# Nanobody mutations against a DUF722 domain-containing protein

## The starting interface

The starting design was a 113-residue nanobody (VHH) set against a DUF722 domain-containing protein from Lactobacillales. All structures and binding outcomes described here came from computation, not measurement.

Target sequence: MKKSNFKYIEDLIRKHRYIEQIINKRVNELMAPYREDVDQNIGGSSGGFISNTTEKMALIVSEDLQLKHIKAVDSILTKIIDNLPEEHRKIIELRYWSKRRNITWAWVSMHSCYSERACYKIRDKVVMDIYDQMIEKGLIVQF

Starting nanobody: DVQLVESGGGLVQPGGSLRLSCAASESLFFFFNWAWYRQGPGEQRELVAVITPNGSTKYADSVKGRFTISRDNAKNMVYLLMSNLRPEDTAVYYCNRINGSPWGQGTQVTVSS

Predicted starting complex, target first:
């Protein structure tokens, strides 16, 4: 696995806690402007109304497909993290979802039942399992 | 409600370098493919470079080896490092996500002796 893919998956794990909130906010924003534009265009020209509505529908569908992709990625994270032993999930929580800044794996080790080396092995297994599922489902884009 | 602010353009001599910046107010910034485009006088906007969330990049043949796209997910920033600039690189440069709307104001790059 390339170093950039490893880092990308670690960033996905960091985002996992709040990604559903971000998705819901984005969906609400997209639907609100569509409704307002339709109301304004009803009073205008019928030709302009039809053209503008079609273009806005195409944009909304495009964003919906992208959001489905993001949800599929997040579903993989949920499945893998929820199936971890509690002790393994704890090191993921300490490393990626702590409120503290500059968390090190040494700090994680001190606050868990694992040596620093064991923490790295657990991390690497979690990242690899996520990567393998993403590859299987065609969710990693490479040029 | 996406807002895109390009900056870093200017007047530069042939062979010079510039670093363009793009500030994006996009809550899903991390998940999108981001791109730089450029539009010369009387020309259509053309794709220059793309970067994926996992860091994969692609370049137009005209800029390959001279330009480098990068992103900073913590700051919601996209960058274009332009090296060995040529007069034909003169254009207004825009950033956007792939298939994105609306567009920012762009930043003018002028390469002249």

Numbering runs sequentially along each chain, without an antibody scheme. The nanobody's CDR1 laid Leu28, Phe30, Phe31 and Phe32 against the target's helices, around Leu12, Ile19, Ile22 and Ile70. CDR2 met target Ser4, Asn5 and Tyr8, along with the C-terminal tail ending in Phe143. Binder Glu26 and the CDR3 residue Arg97 formed salt bridges with target Arg26 and Glu63, respectively.

Each round mutated the best design so far, the incumbent, and was judged against it.

## CDR2 at the tail and CDR1 on the helices

Round 1 put leucine in place of binder Thr52, which lay against Val141 and Phe143 in the target's tail. Predicted binding was reduced, and the starting design stayed. The variant could not be placed reliably, so its contacts were unknown. Leucine suits nonpolar neighbours, but may have been too large for the space beside the tail.

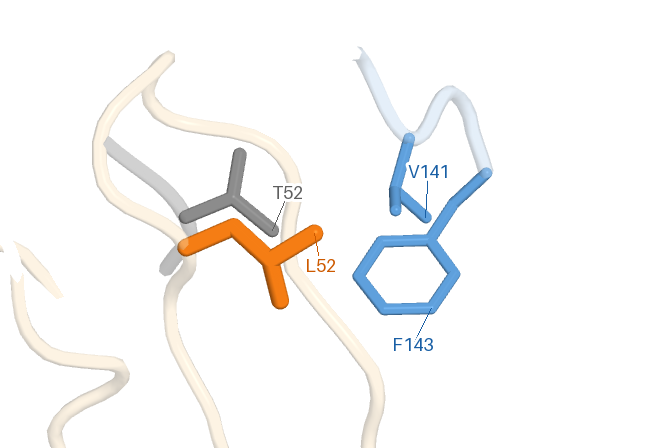
Leucine in place of Thr52 near target Val141 and Phe143, with the old side chain gray, the new one orange and target residues blue. Throughout, dashed lines are the polar contacts of just the one model drawn; the description keeps to bonds found in a majority of the models.

Round 2 combined methionine in place of Glu26 with phenylalanine in place of Leu28. The glutamate had paired with target Arg26, while the leucine touched Ile22, Arg26 and Ile70. The pair was predicted to be very damaging and was dropped. No dependable binding mode emerged. Methionine cannot form a salt bridge and a rigid ring may fit poorly where leucine sat, but the two effects could not be separated.

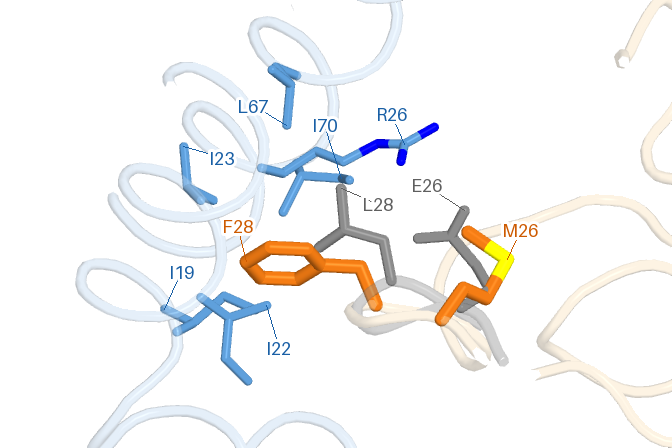
Methionine at 26 and phenylalanine at 28, overlaid on the incumbent's pose near target Ile22, Arg26 and Ile70.

In round 3, leucine went in place of Phe31 and valine in place of Thr57. Phe31 had rested against target Leu12, Ile19 and Ile70, with a backbone hydrogen bond to Gln66; Thr57 only grazed Phe143. Predicted affinity was far lower, the pose was uncertain, and neither mutation was kept. Loss of the ring seemed the likelier cause, given how little Thr57 touched.

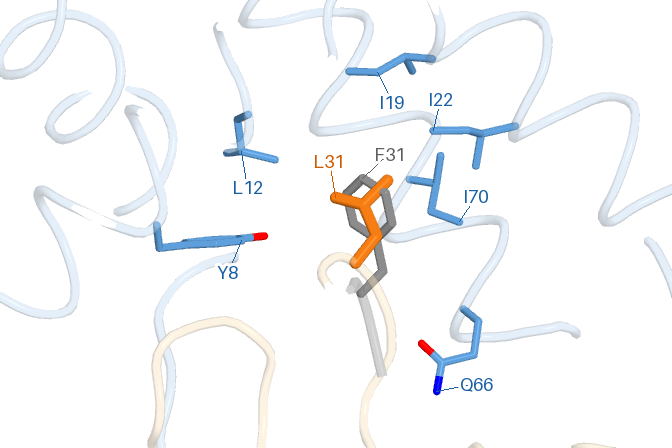
Leucine in place of Phe31 among target Leu12, Ile19, Gln66 and Ile70.

Round 4 tried tyrosine in place of the same Phe31, the ring against target Leu12, Ile19 and Ile70. Predicted binding was greatly improved, and this variant became the incumbent. Tyr31 kept those nonpolar contacts and also reached Lys15, although the backbone hydrogen bond to Gln66 disappeared. Tyrosine probably suited a hydrophobic patch with a polar edge, though no hydrogen bond from its hydroxyl was seen.

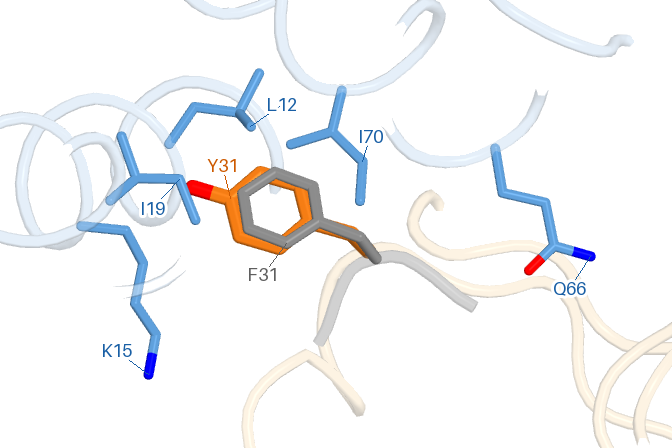
Tyrosine in place of Phe31 with target Leu12, Lys15, Ile19, Gln66 and Ile70.

## The CDR2 hydrogen bonds and the CDR1 core

Round 5 placed leucine at Asn54 and tyrosine at Ser56. Asn54 had touched target Tyr8 and hydrogen-bonded to Ser4, Asn5 and the Val141 backbone, while Ser56 bonded to the Phe143 backbone. The variant was predicted to bind much worse and was set aside without a trustworthy pose. Lost side-chain hydrogen bonds or crowding by the tyrosine could have been responsible.

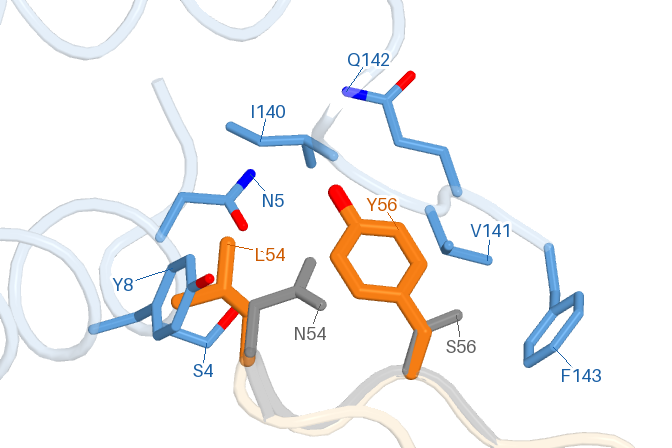
Leucine at 54 and tyrosine at 56, overlaid on the incumbent's pose near target Asn5, Tyr8, Val141 and Phe143.

Round 6 introduced lysine in place of Leu28 and arginine in place of Tyr31. Between them, the old residues covered target Leu12, Lys15, Ile19, Ile22, Arg26 and Ile70. These mutations were predicted to destabilize the complex severely, so the incumbent stood. The binding mode was unresolved, but positive charges would plausibly be unwelcome on a greasy surface bordered by lysine and arginine.

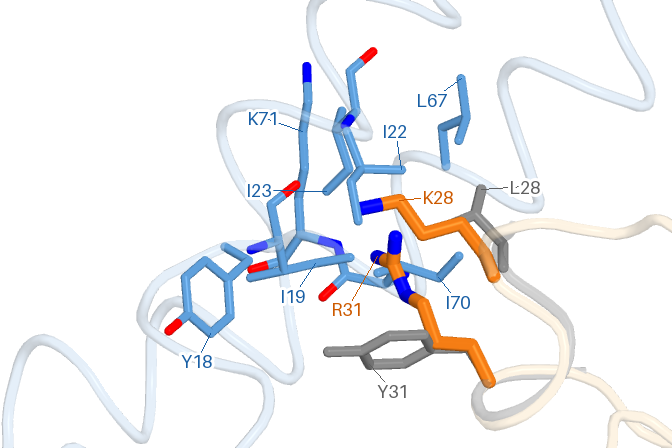
Lysine at 28 and arginine at 31, overlaid on the incumbent's pose near target Ile19, Ile22 and Ile70.

Round 7 tested leucine in place of Phe30, which contacted target Tyr8, Asp11, Leu12 and Lys15. Predicted binding was essentially unchanged, and the incumbent kept its phenylalanine. Leucine reached the same residues, suggesting that this site did not require a ring. Hydrogen bonds also appeared from the binder's Ser27 backbone to target Lys15 and from framework Asn73 to target Asp11, with no clear net benefit.

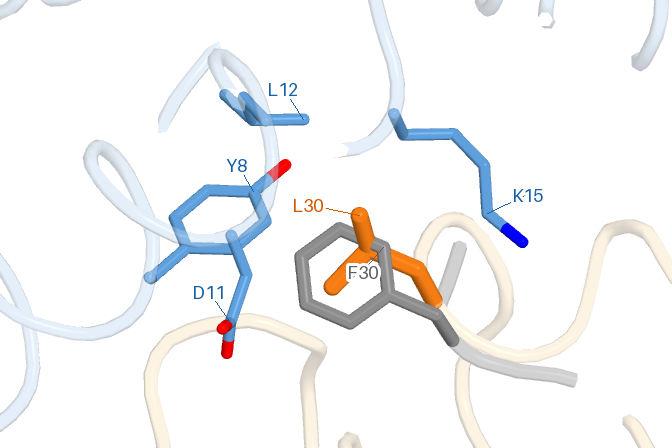
Leucine in place of Phe30 beside target Tyr8, Asp11, Leu12 and Lys15.

## Position 54 and the surrounding loops

Round 8 paired asparagine in place of Phe32 with tryptophan in place of Asn54. Phe32 had leaned on target Gln66, and Asn54 linked the target's N-terminal helix to its tail. Predicted affinity was much lower, and the variant was discarded. With no credible pose, the cause stayed open: CDR1 may have needed its ring, or tryptophan may not have fitted CDR2 as it then stood.

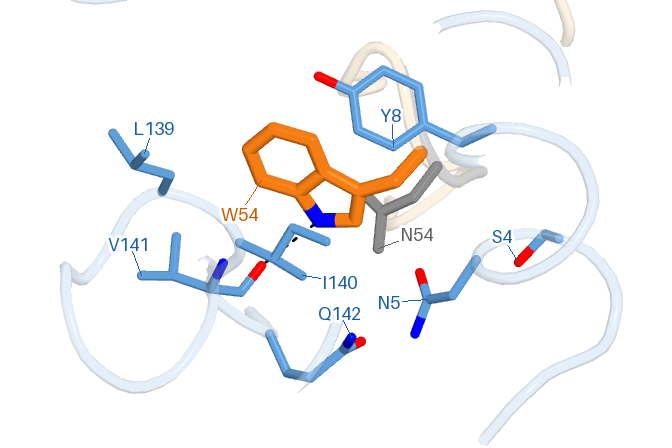
Tryptophan in place of Asn54 near target Ser4, Asn5, Tyr8 and Leu139 to Gln142.

Round 9 again used tryptophan in place of Asn54, now with alanine in place of Thr52, the residue against target Val141 and Phe143. The combination was predicted to be advantageous and became the incumbent. Ala52 touched only Phe143. Trp54 gave up the hydrogen bond to Asn5, kept those to Ser4 and the Val141 backbone, and spread across Tyr8, Ile140 and Val141. Its broad ring may have bridged helix and tail, with alanine making room, but neither mutation was tested alone. Tryptophan by itself evidently did not account for the loss in round 8.

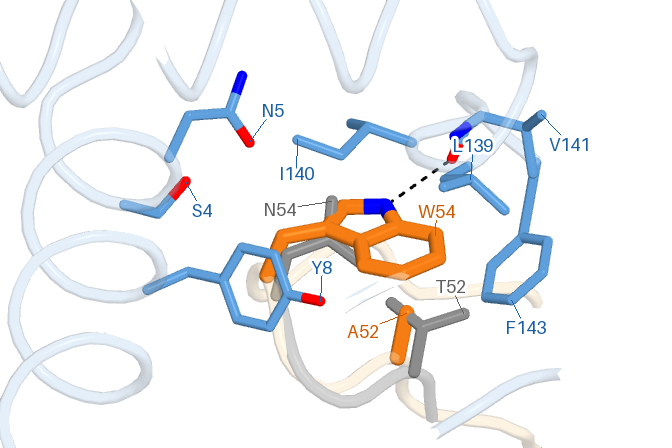
Alanine at 52 and tryptophan at 54 with target Tyr8, Ile140, Val141 and Phe143.

Round 10 put leucine in place of Phe30, against target Tyr8, Asp11, Leu12 and Lys15, and glutamate in place of Gly55, which had no consistent target contact. This variant was predicted to bind better, and both mutations were carried forward. Leu30 kept the same partners and Glu55 touched target Ser4. Trp54 gained contact with target Asn5, and the bond from binder Asn73 to target Asp11 reappeared. Leucine's earlier neutrality hinted that Glu55 contributed, although CDR2 had changed in the meantime.

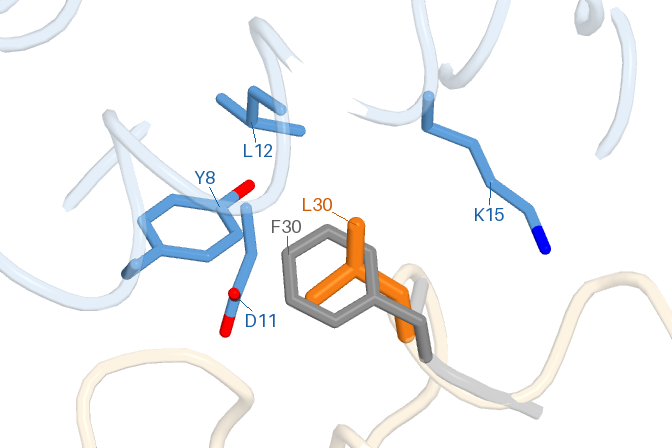
Leucine in place of Phe30, shown with target Tyr8, Asp11, Leu12 and Lys15.

## The polar rim and the nonpolar contacts

Round 11 placed tyrosines at both Ser27 and Arg97. In the incumbent, Ser27 hydrogen-bonded to target Arg26 and, through its backbone, to Lys15. Arg97 paired with target Glu63 and bonded to Gln66. Predicted binding was sharply reduced, and the pair was rejected. Tyr27 found target Ile22, Lys25 and Glu29, hydrogen-bonding to the last, while Tyr97 made no lasting contact. Binder Glu26 lost its salt bridge, Leu28 lost Ile22 and Tyr31 lost Lys15. The new contacts apparently could not repay this wider disruption.

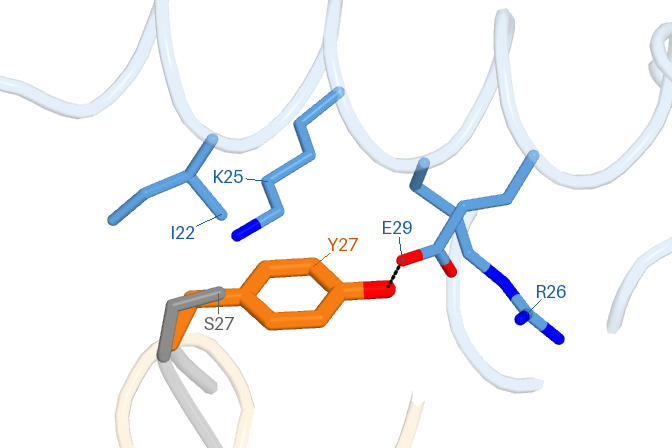
Tyrosine in place of Ser27 near target Ile22, Lys25, Arg26 and Glu29.

Round 12 brought phenylalanine in place of Leu28, which touched target Ile22, Arg26 and Ile70, and isoleucine in place of Tyr31, which touched Leu12, Lys15, Ile19 and Ile70. The result was predicted to be highly damaging and was not retained. No pose could be trusted. Both new residues were hydrophobic, suggesting that shape mattered as well as greasiness.

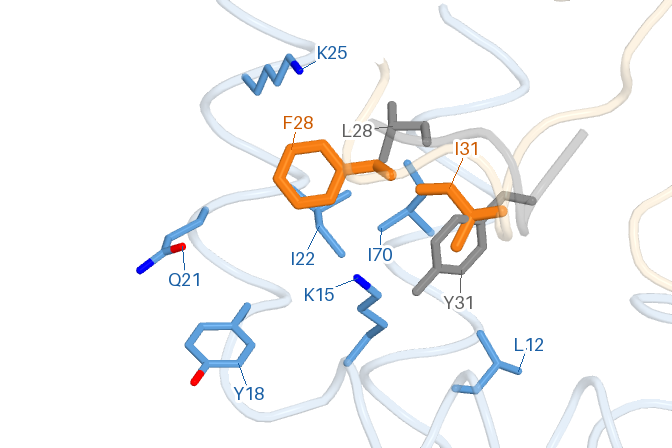
Phenylalanine at 28 and isoleucine at 31 near target Leu12, Lys15, Ile22 and Ile70.

Round 13 restored phenylalanine in place of Tyr31, on the patch around target Ile19, and put glutamate in place of Trp54, which by then spanned Ser4, Asn5, Tyr8 and Leu139 to Val141. Predicted affinity fell far below the incumbent's, which was kept. Phe31 regained its backbone bond to Gln66 but lost Lys15. Glu54 held Ser4, Asn5 and Tyr8 and reached Gln142, but left Leu139 to Val141. Binder Glu55 lost target Ser4, Ser56 lost its bond to Gln142, and Arg97 sat near the like-charged target Arg26. Reversing round 4 probably hurt, and uncovering the nonpolar tail may have added to the cost.

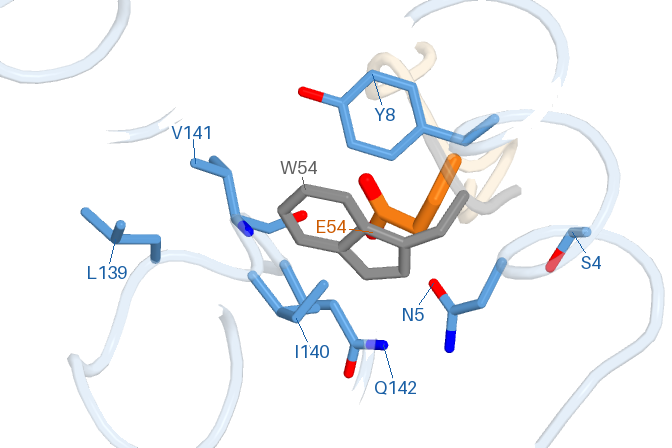
Glutamate in place of Trp54 near target Ser4, Asn5, Tyr8 and Leu139 to Gln142.

Round 14 tried valine in place of Leu30, the neighbour of target Tyr8, Asp11, Leu12 and Lys15. This single mutation was predicted to destabilize the complex strongly, and leucine stayed. Val30 retained the other partners but missed Leu12. Phenylalanine and leucine had both reached that residue, so valine was probably too short.

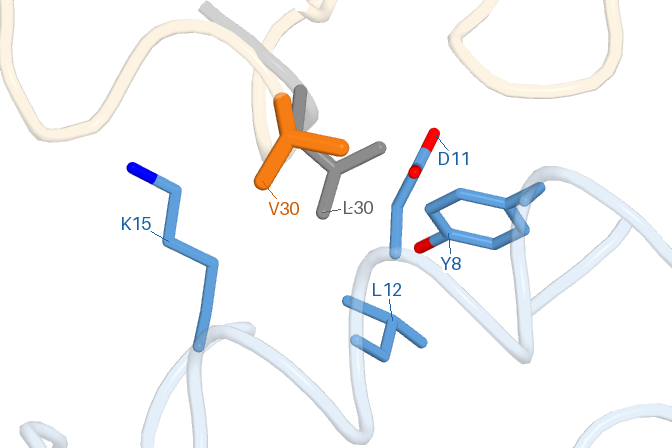
Valine in place of Leu30 with target Tyr8, Asp11, Leu12 and Lys15.

Round 15 set leucine in place of Ser27, which bonded to target Lys15 and Arg26, and isoleucine in place of Ser56, which bonded to Gln142 and the Phe143 backbone. The variant was predicted to bind far worse and was dropped. Leu27 kept the backbone bond to Lys15 and touched Ile22, but lost Arg26. Ile56 rested against Gln142 and Phe143 without hydrogen bonds, and Trp54 lost target Asn5. Nonpolar contact seemed a poor substitute for the serine hydroxyls, though their individual shares were unknown.

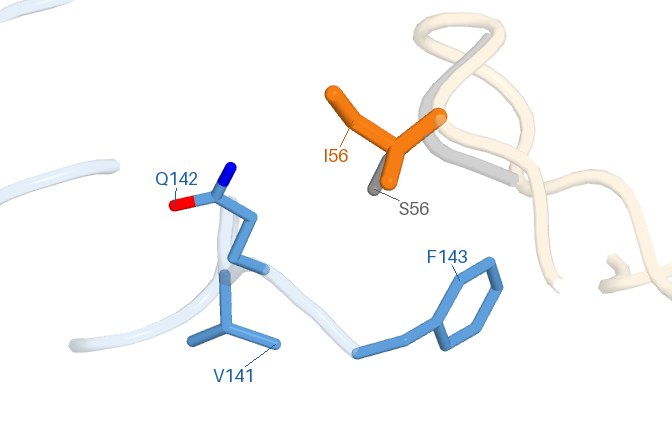
Isoleucine in place of Ser56 beside target Val141, Gln142 and Phe143.

## The final design

The best design came from round 10 and differed from the start by Leu30, Tyr31, Ala52, Trp54 and Glu55. It was predicted to bind far better than the starting nanobody, with a confidently modelled interface.

Final nanobody: DVQLVESGGGLVQPGGSLRLSCAASESLFLYFNWAWYRQGPGEQRELVAVIAPWESTKYADSVKGRFTISRDNAKNMVYLLMSNLRPEDTAVYYCNRINGSPWGQGTQVTVSS

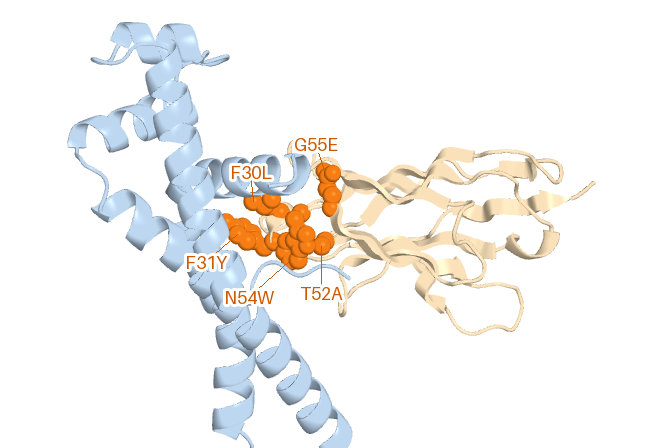
The whole final complex, with the target pale blue, the binder pale orange and the side chains that differ from the start as orange spheres.

## What the target wants

On the target's helices, the predictions favored tyrosine at binder position 31, covering Leu12, Lys15, Ile19 and Ile70. Position 30 needed a nonpolar side chain long enough to reach Leu12, either leucine or phenylalanine. Leu28 and Phe32 completed this patch, though they were only ever replaced alongside other residues.

At the target's tail, the predictions favored tryptophan at 54 together with a small residue at 52, and glutamate at 55 was part of a further gain. Around the rim, they favored keeping binder Ser27 and Ser56 for hydrogen bonds, and Glu26 and Arg97 for salt bridges to target Arg26 and Glu63.

The clearest mutations to avoid were valine at 30 and leucine at 52. Paired mutations also argued, less directly, against non-aromatic residues at 31, phenylalanine or lysine at 28, leucine or glutamate at 54, and bulky replacements for the rim serines.